# Side-chain swaps in a minibinder against an L,D-transpeptidase domain

The target is an L,D-transpeptidase catalytic domain-containing protein from Alphaproteobacteria, and the binder has 69 residues. All structures and binding effects here are computed, not measured.

Target sequence: MVKREGDGATPRAAMAVISGFRRARMLTPDQSGIPLKRVGARDGWCDAPAHAAYNRHVRLPFAASHETLTRDDVLYDFGFVLDWNIGSRRRGGGSAIFLHVAKPGLPPTQGCVALSRRDLQRLMPFIRCGTVIRVV

Starting design: MSDRTQNYIFIRLDAENPGRPILLNAVTVDSDGRVSGENEPALLSPEATEEDREELAETARRELAEELQ

Predicted structure:
Amino acid sequence: MVKREGDGATPRAAMAVISGFRRARMLTPDQSGIPLKRVGARDGWCDAPAHAAYNRHVRLPFAASHETLTRDDVLYDFGFVLDWNIGSRRRGGGSAIFLHVAKPGLPPTQGCVALSRRDLQRLMPFIRCGTVIRVV
Amino acid sequence: MSDRTQNYIFIRLDAENPGRPILLNAVTVDSDGRVSGENEPALLSPEATEEDREELAETARRELAEELQ
């Protein structure tokens, strides 16, 4: 259960960084401790719960429900995939959470963690594969 | 032999606006279990106080100690 959506007081979910992504037009050099994979028009993320590719990268066009990783806004200029369902109970059936750029004045959306571009850029050198994110 | 250092990022969100982070604490645990990061630049919002920062550091230390047992 994502801590931010459920409440702020329960035992927290530790979320490990498993991968990073960036838009090809990102102006700053890749400075993270984990490689940021370029995403383009053919990159999507399956969010159809009953589909075998649920919660995984997919290539577009894709017939089941999905999110396009190339967006018209700044949210996915770069970011990180977090694995909050690391427990043995669910293998490929858990939800990935994105740590991504926030729009100014943004509310949270869909369980993701959003930081200002400046804050996320300051964290990039500290983020490696397996870095643990905890929302407290 | 792998690099056994582990990085943690603790994020405190605004209770009134849960998508708005107010404090970040980046912490490194080395292979000996030694915790550092209180000297690292922390990302702080203008609303955060020094007491808030100290509280988050204490929370991080407590939770890491439990996890490393």
């Amino acid at each position: 259960m994502v801590k931010r959506e459920g409440d702020g007081a329960t035992p927290r979910a530790a979320m490990a960084v498993i991968s990073g992504f960036r838009r090809a037009r990102m102006l700053t050099p890749d400075q993270s401790g984990i490689p940021l994979k370029r995403v383009g028009a053919r990159d999507g993320w399956c969010d159809a719960p009953a589909h075998a590719a649920y919660n995984r990268h997919v290539r577009l066009p894709f017939a089941a429900s999905h999110e396009t990783l190339t967006r018209d806004d700044v949210l996915y200029d770069f970011g990180f995939v977090l694995d909050w369902n690391i427990g043995s109970r669910r293998r490929g059936g858990g939800s990935a959470i994105f740590l991504h750029v926030a729009k100014p004045g943004l509310p949270p959306t869909q369980g993701c963690v959003a930081l200002s571009r400046r804050d996320l850029q300051r964290l990039m050198p500290f983020i490696r594969c397996g870095t643990v994110i905890r929302v407290v | 032999m792998s690099d056994r250092t582990q990085n943690y990022i603790f994020i405190r969100l605004d209770a009134e606006n849960p998508g708005r982070p107010i404090l970040l604490n980046a912490v490194t645990v080395d292979s000996d279990g030694r915790v550092s990061g209180e000297n690292e630049p922390a990302l702080l919002s203008p609303e955060a106080t020094e007491e808030d920062r100290e509280e988050l550091a204490e929370t991080a230390r407590r939770e890491l100690a439990e996890e490393l047992q």

The binder's first strand pairs with the target's C-terminal strand, through backbone hydrogen bonds from Asn7, Ile9 and Ile11 to target Val132, Arg134 and Val136. Binder Ile9 nestles among target Leu123, Ile127, Thr131 and Ile133. Binder Asp3 and Thr5 engage target Arg128, while Glu63, on the binder's helix, forms a salt bridge with target Arg134.

Each variant is compared with the reference, the best design so far.

## 1. A42L + L56F

A42L + L56F is predicted to improve binding. Loop residue Ala42 has no lasting contact, whereas leucine reaches target Phe126. On the helix, Leu56 only grazes target Val136, and phenylalanine rests against it. Both swaps plausibly bury more nonpolar surface, though their shares cannot be separated. This variant becomes the reference.

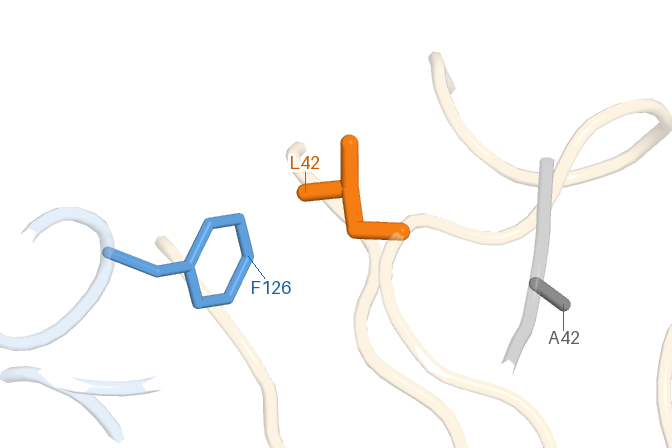
A42L near target Phe126, with the old binder laid onto the new pose; in close-ups the old side chain is gray, the new one orange and target residues blue. Dashes in these pictures mark polar contacts in a single prediction; some don't hold up in repeat predictions, and the text doesn't count them.

## 2. P46A

Let's talk about P46A. It hardly changes predicted binding. Neither proline nor alanine engages the target from this loop. Binder Leu42 loses its contact with target Phe126, so that contact may matter little. The reference stays.

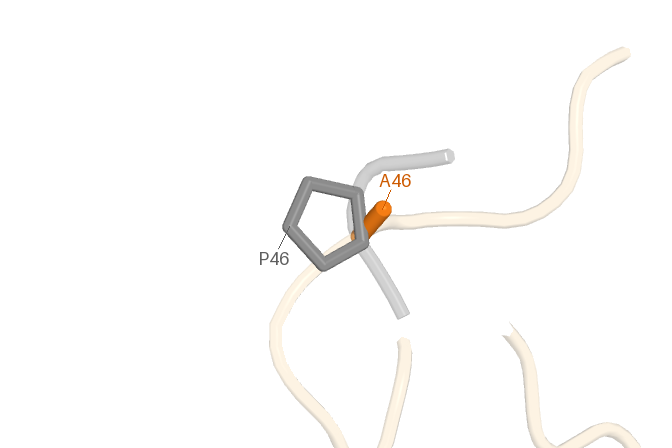
P46A, with no target residue close enough to draw.

## 3. R12K + E51I

Here R12K + E51I is examined. Predicted binding is essentially unaffected. Lysine keeps the positive charge on the first strand and leans more fully on target Val136 than arginine does. Helix position 51 stays clear of the target. Neither swap is kept.

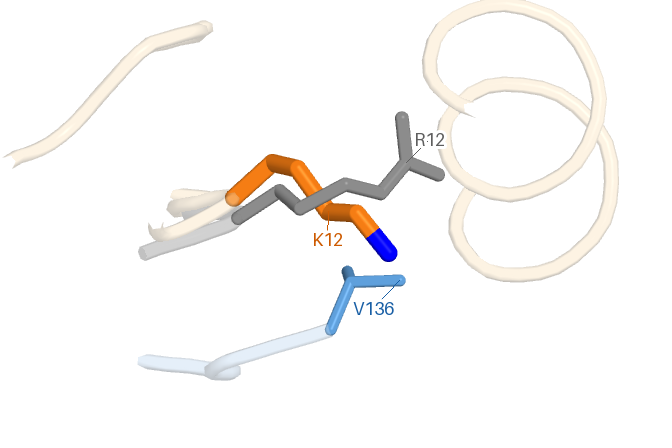
R12K beside target Val136.

## 4. F10D + T59E

F10D + T59E is predicted to impair binding. On the first strand, Phe10 covers target Arg134 and Val136; aspartate gains a salt bridge to the arginine but leaves the valine. On the helix, Glu59 loses threonine's contact with target Arg134, and the binder shifts. The new charge pair apparently does not repay these losses, and both swaps are dropped.

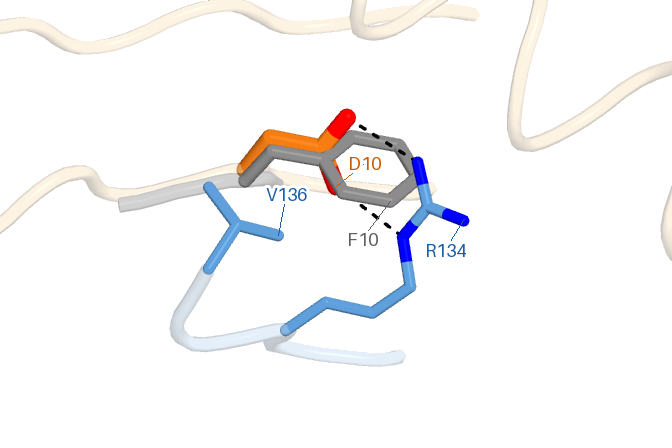
F10D with target Arg134 and Val136.

## 5. L24W + T28V

Let's talk about L24W + T28V. It leaves predicted binding about level. On the second strand, Leu24 touches target Asp119, while tryptophan spreads across target Arg122, Leu123 and Phe126. Val28 gives up threonine's faint contact with Phe126. The binder moves and its Leu42 leaves Phe126 too, so gains and losses may cancel. The reference stands.

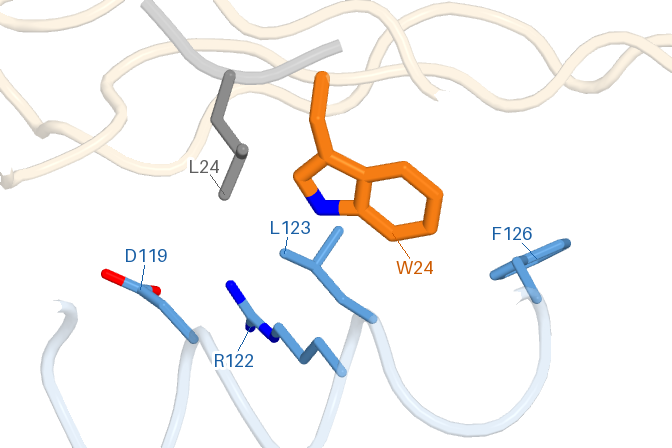
L24W among target Asp119, Arg122, Leu123 and Phe126.

## 6. D52E

Here D52E is examined. Binding is predicted to stay much the same. The swap lengthens an acidic helix residue that has no lasting target contact in either form. Binder Asn7 gains a hydrogen bond to target Arg128 without evident benefit. Asp52 stays.

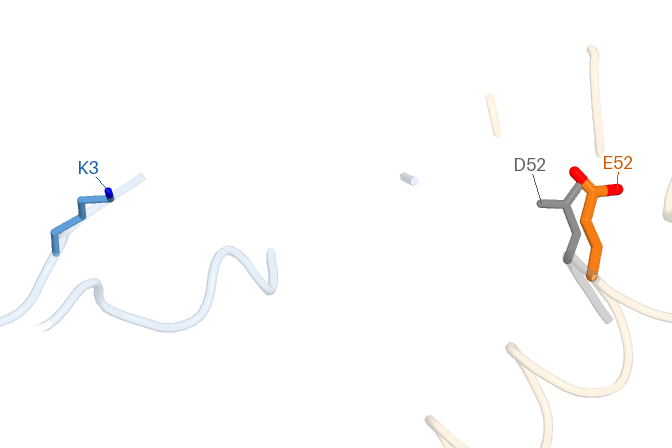
D52E near target Lys3.

## 7. Q6V + G19V

Q6V + G19V is expected to weaken binding. Val6, on the first strand, only brushes target Val132, where glutamine lies snugly. Loop residue Gly19 makes a backbone hydrogen bond with target Ser116 that valine loses, perhaps because a branched residue restricts the loop's shape. The binder shifts, and its Thr5 releases target Arg128. Both swaps are discarded.

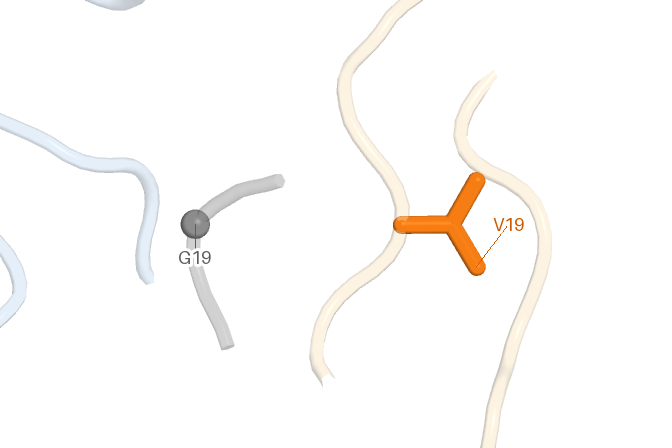
G19V, with the old binder laid onto the new pose and no target residue close enough to draw.

## 8. N7T + F56L

Let's talk about N7T + F56L. It is predicted to hurt binding. Thr7 preserves the strand pairing but loses asparagine's contact with target Phe126, including a hydrogen bond to its backbone. Returning to Leu56 uncovers target Val136, and binder Thr5 loses its bonds to target Arg128. Either smaller side chain could be responsible, and neither is kept.

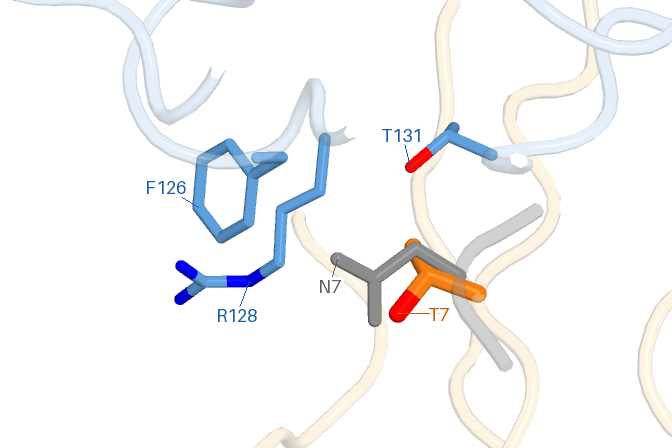
N7T with target Phe126, Arg128 and Thr131.

## 9. F10D + F56K

Here F10D + F56K is examined. Predicted binding is diminished. Asp10 again pairs with target Arg134, but binder Glu63 loses its own salt bridge there as the pose changes. Neither new residue touches target Val136, which both phenylalanines cover in the reference. Exposing that nonpolar side chain is a likely cost. The reference holds.

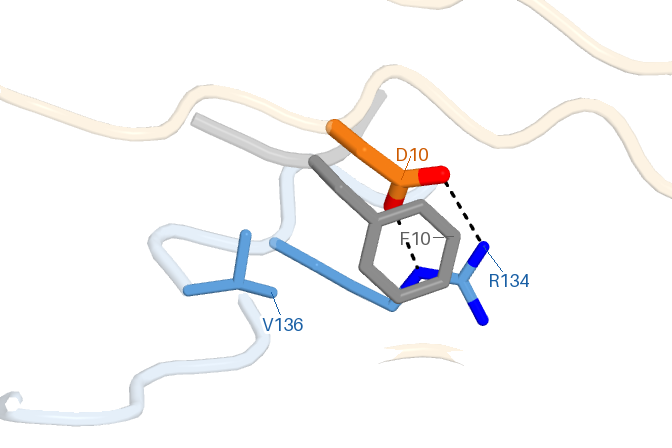
F10D beside target Arg134 and Val136.

## 10. R12T + P18Y

R12T + P18Y is predicted to impair binding. Threonine, like arginine, only skims target Val136. In the loop, Pro18 lies against target Pro107 and Pro108, while tyrosine retains just Pro108, and the binder shifts. The compact proline may fit better, although the swaps are not tested separately. Both are dropped.

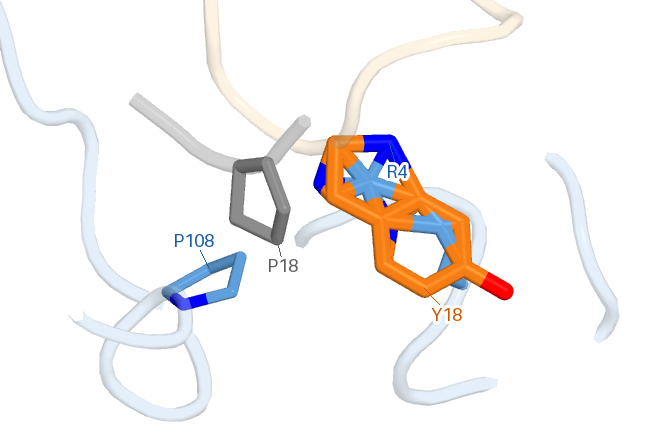
P18Y near target Arg4 and Pro108, with the old binder laid onto the new pose.

## 11. Q6N + E63V

Let's talk about Q6N + E63V. It lowers predicted binding. The shorter Asn6 no longer reaches target Val132. Val63 touches target Arg134 but cannot form glutamate's salt bridge. Binder Glu67 takes up that role, so the contacts only partly explain the decline. The reference is unchanged.

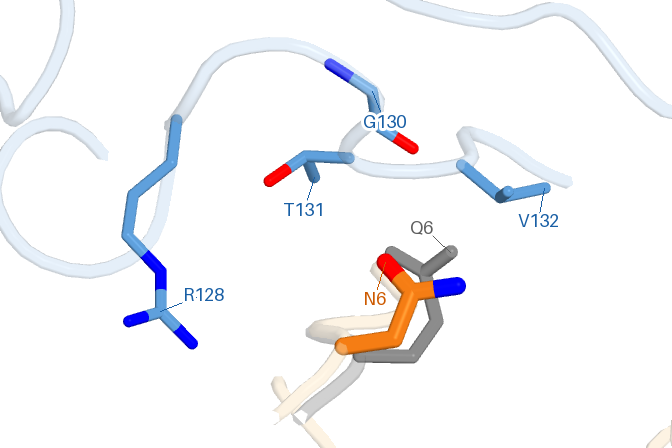
Q6N with target Arg128, Gly130, Thr131 and Val132.

## 12. S36I

Here S36I is examined. Predicted binding is enhanced. Neither residue contacts the target from the third strand, so the effect seems indirect: isoleucine favors strands and may steady the binder's sheet.

Elsewhere, binder Ile11 gains contact with target Val135, and binder Arg12 and Gly19 hydrogen-bond to the backbone of target Val136 and Ala114, respectively. Binder Gln6 and Leu42 part from target Val132 and Phe126. This variant becomes the reference.

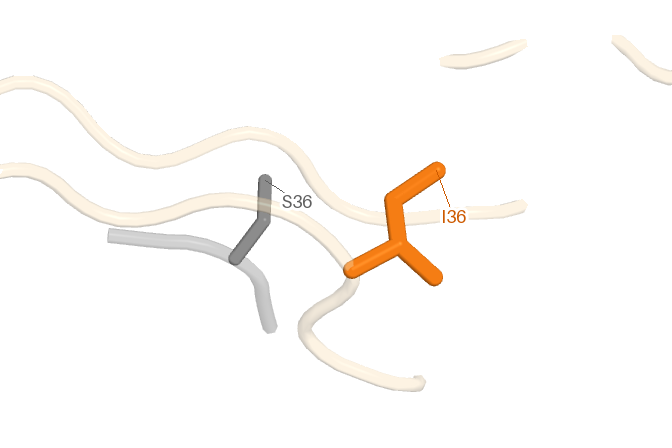
S36I, with no target residue close enough to draw.

## 13. P21I + E67R

P21I + E67R is expected to make little difference to binding. In the loop, Ile21 keeps proline's contact with target Leu115 and trades Val113 for Asp119 and Leu123. On the helix, Arg67 replaces a salt bridge to target Arg134 with a nearby like charge. Broader packing might offset that repulsion. Neither swap is carried forward.

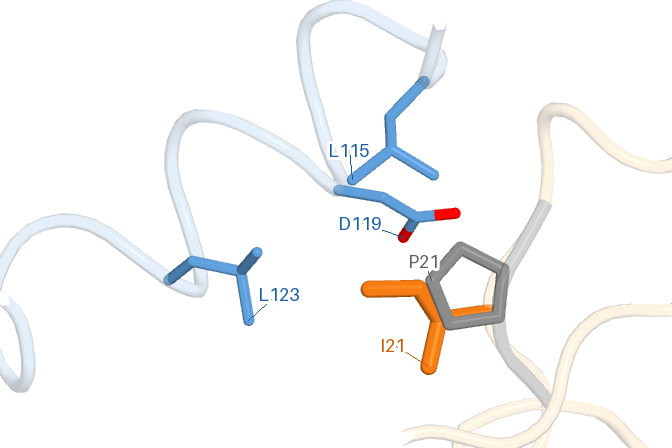
P21I with target Leu115, Asp119 and Leu123, the old binder laid onto the new pose.

## 14. L43P

Let's talk about L43P. It is expected to hurt binding. Leu43 has no lasting contact in the reference, and proline merely grazes target Arg122. However, binder Ile11 loses target Val135, and binder Arg20 loses target Leu106 and Pro108. Proline may reshape its loop and disturb these other contacts. Leu43 stays.

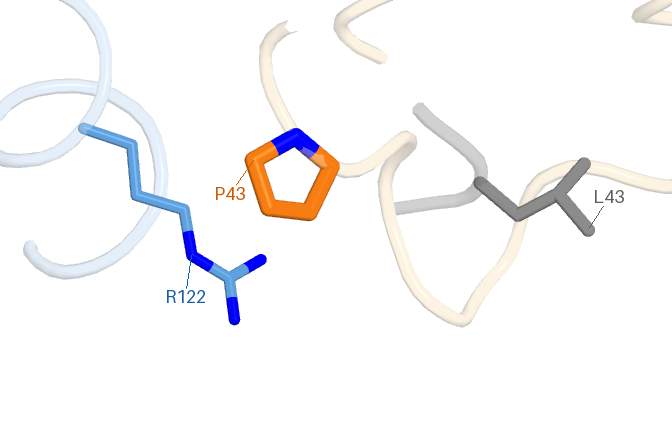
L43P near target Arg122, with the old binder laid onto the new pose.

## 15. L13K

Here L13K is examined. Binding is predicted to weaken. On the first strand, lysine retains leucine's contact with target Val135 and adds a hydrogen bond to target Thr10. Yet binder Ile11, Gly19 and Arg20 all lose contacts, suggesting that a charge fits poorly beside this nonpolar patch. Leu13 is retained.

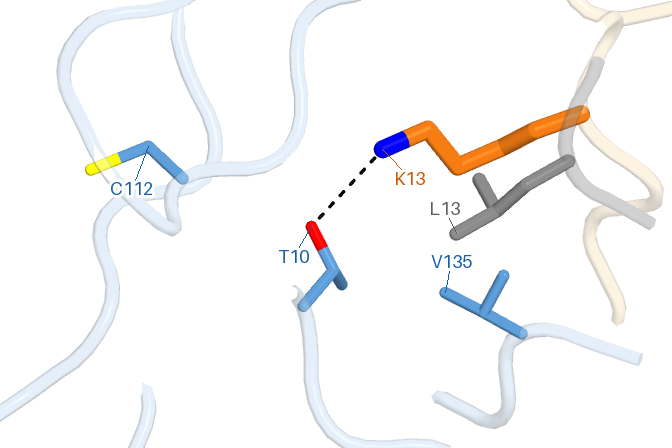
L13K with target Thr10, Cys112 and Val135.

## 16. T5N + R12M

T5N + R12M is predicted to impair binding severely. Asn5 keeps the backbone hydrogen bond to target Arg128 but loses the one from threonine's side chain. Met12 cannot reproduce arginine's bond to the backbone of target Val136. Binder Ile11, Gly19 and Pro21 also shed contacts. Loosening both ends of the paired strand may explain the large drop. Both swaps are rejected.

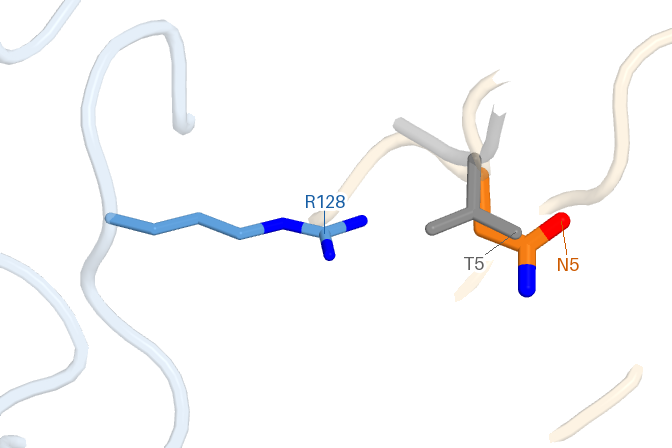
T5N beside target Arg128.

## 17. I9W + G19E

Let's talk about I9W + G19E. It sharply reduces predicted binding, and the binder can no longer be placed reliably. Tryptophan may be too bulky for Ile9's hydrophobic pocket, and glutamate may disrupt Gly19's backbone bond with target Ala114. Without a trustworthy structure, neither explanation can be checked. The reference stays.

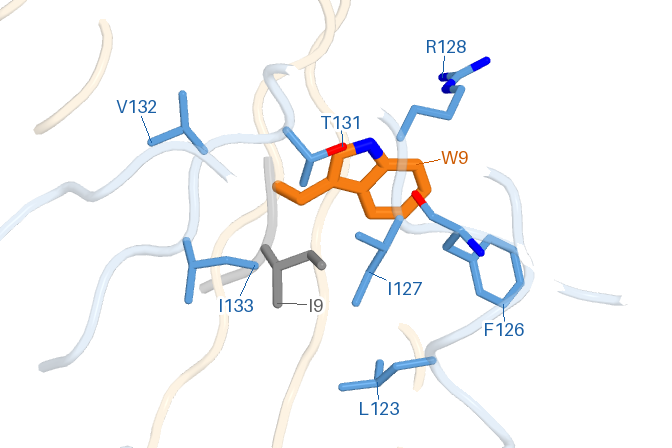
I9W among target Leu123, Phe126, Ile127, Arg128, Thr131, Val132 and Ile133.

## 18. Y8W

Here Y8W is examined. Predicted binding is diminished. Both rings rest on target Val132, but binder Ile11 loses target Val135, and binder Arg20 loses target Leu106 and Pro108. The larger ring may subtly unseat the binder, though its own contacts do not show how. Tyr8 stays.

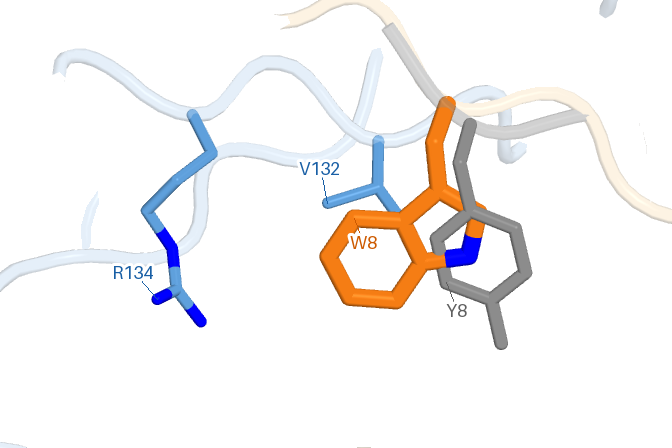
Y8W with target Val132 and Arg134.

## 19. F10N + N39D

F10N + N39D is predicted to improve binding. In this reference Phe10 lies against target Arg134; asparagine hydrogen-bonds to it and also touches Val136, a contact that aspartate lacks in the earlier variants. Loop residue Asp39 gives up asparagine's contact with target Phe126, while binder Ile9 gains one. Asn10 may suit this mixed polar and nonpolar site, but the credit belongs to the pair, and both swaps are kept.

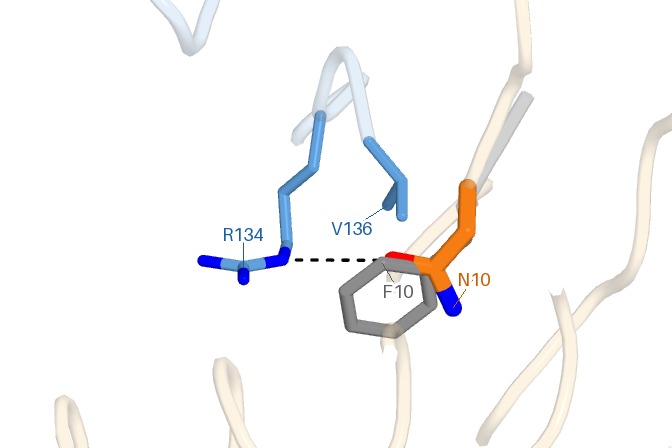
F10N with target Arg134 and Val136.

## The resulting design

The best design carries F10N + S36I + N39D + A42L + L56F. It is predicted to bind far better than the start, with a confidently modelled interface.

Final sequence: MSDRTQNYINIRLDAENPGRPILLNAVTVDSDGRVIGEDEPLLLSPEATEEDREEFAETARRELAEELQ

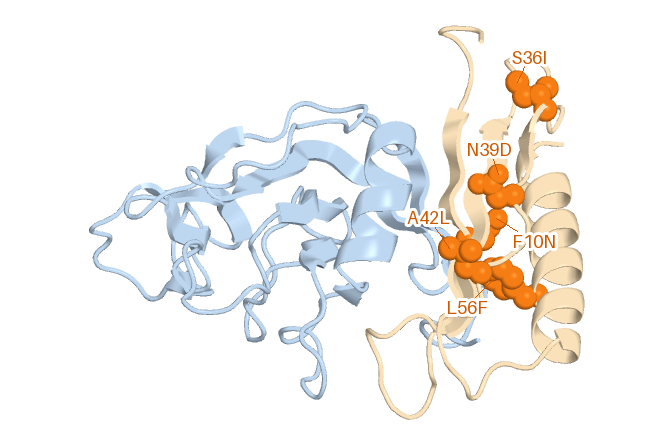
The whole final complex, with the target pale blue, the binder pale orange and side chains that differ from the start as orange spheres.

## What this target wants

The predictions favor a binder strand paired with target Val132 to Val136. Along it, they favor a medium-sized hydrophobe, Ile9, against target Leu123, Phe126 and Ile127, tyrosine at position 8 over target Val132, and nonpolar Ile11 and Leu13 against target Val135. Hydrogen bonds appear to secure the ends, with binder Thr5 and Asn7 near target Arg128 and binder Arg12 at the target's C-terminus.

Target Val136 seems to prefer nonpolar cover, such as binder Phe56, while target Arg134 accepts polar partners such as binder Asn10 and Glu67. The binder's loop from Pro18 to Pro21 adds a neighboring foothold, with glycine favored at position 19. Away from the interface, Ile36 helps predicted binding, possibly by supporting the sheet.

The predictions disfavor tryptophan at binder position 8, lysine at 13 and proline at 43. With less certainty, because they come from paired swaps, they also disfavor tryptophan at 9, aspartate at 10 and trimming the hydrogen bonds at the strand's ends.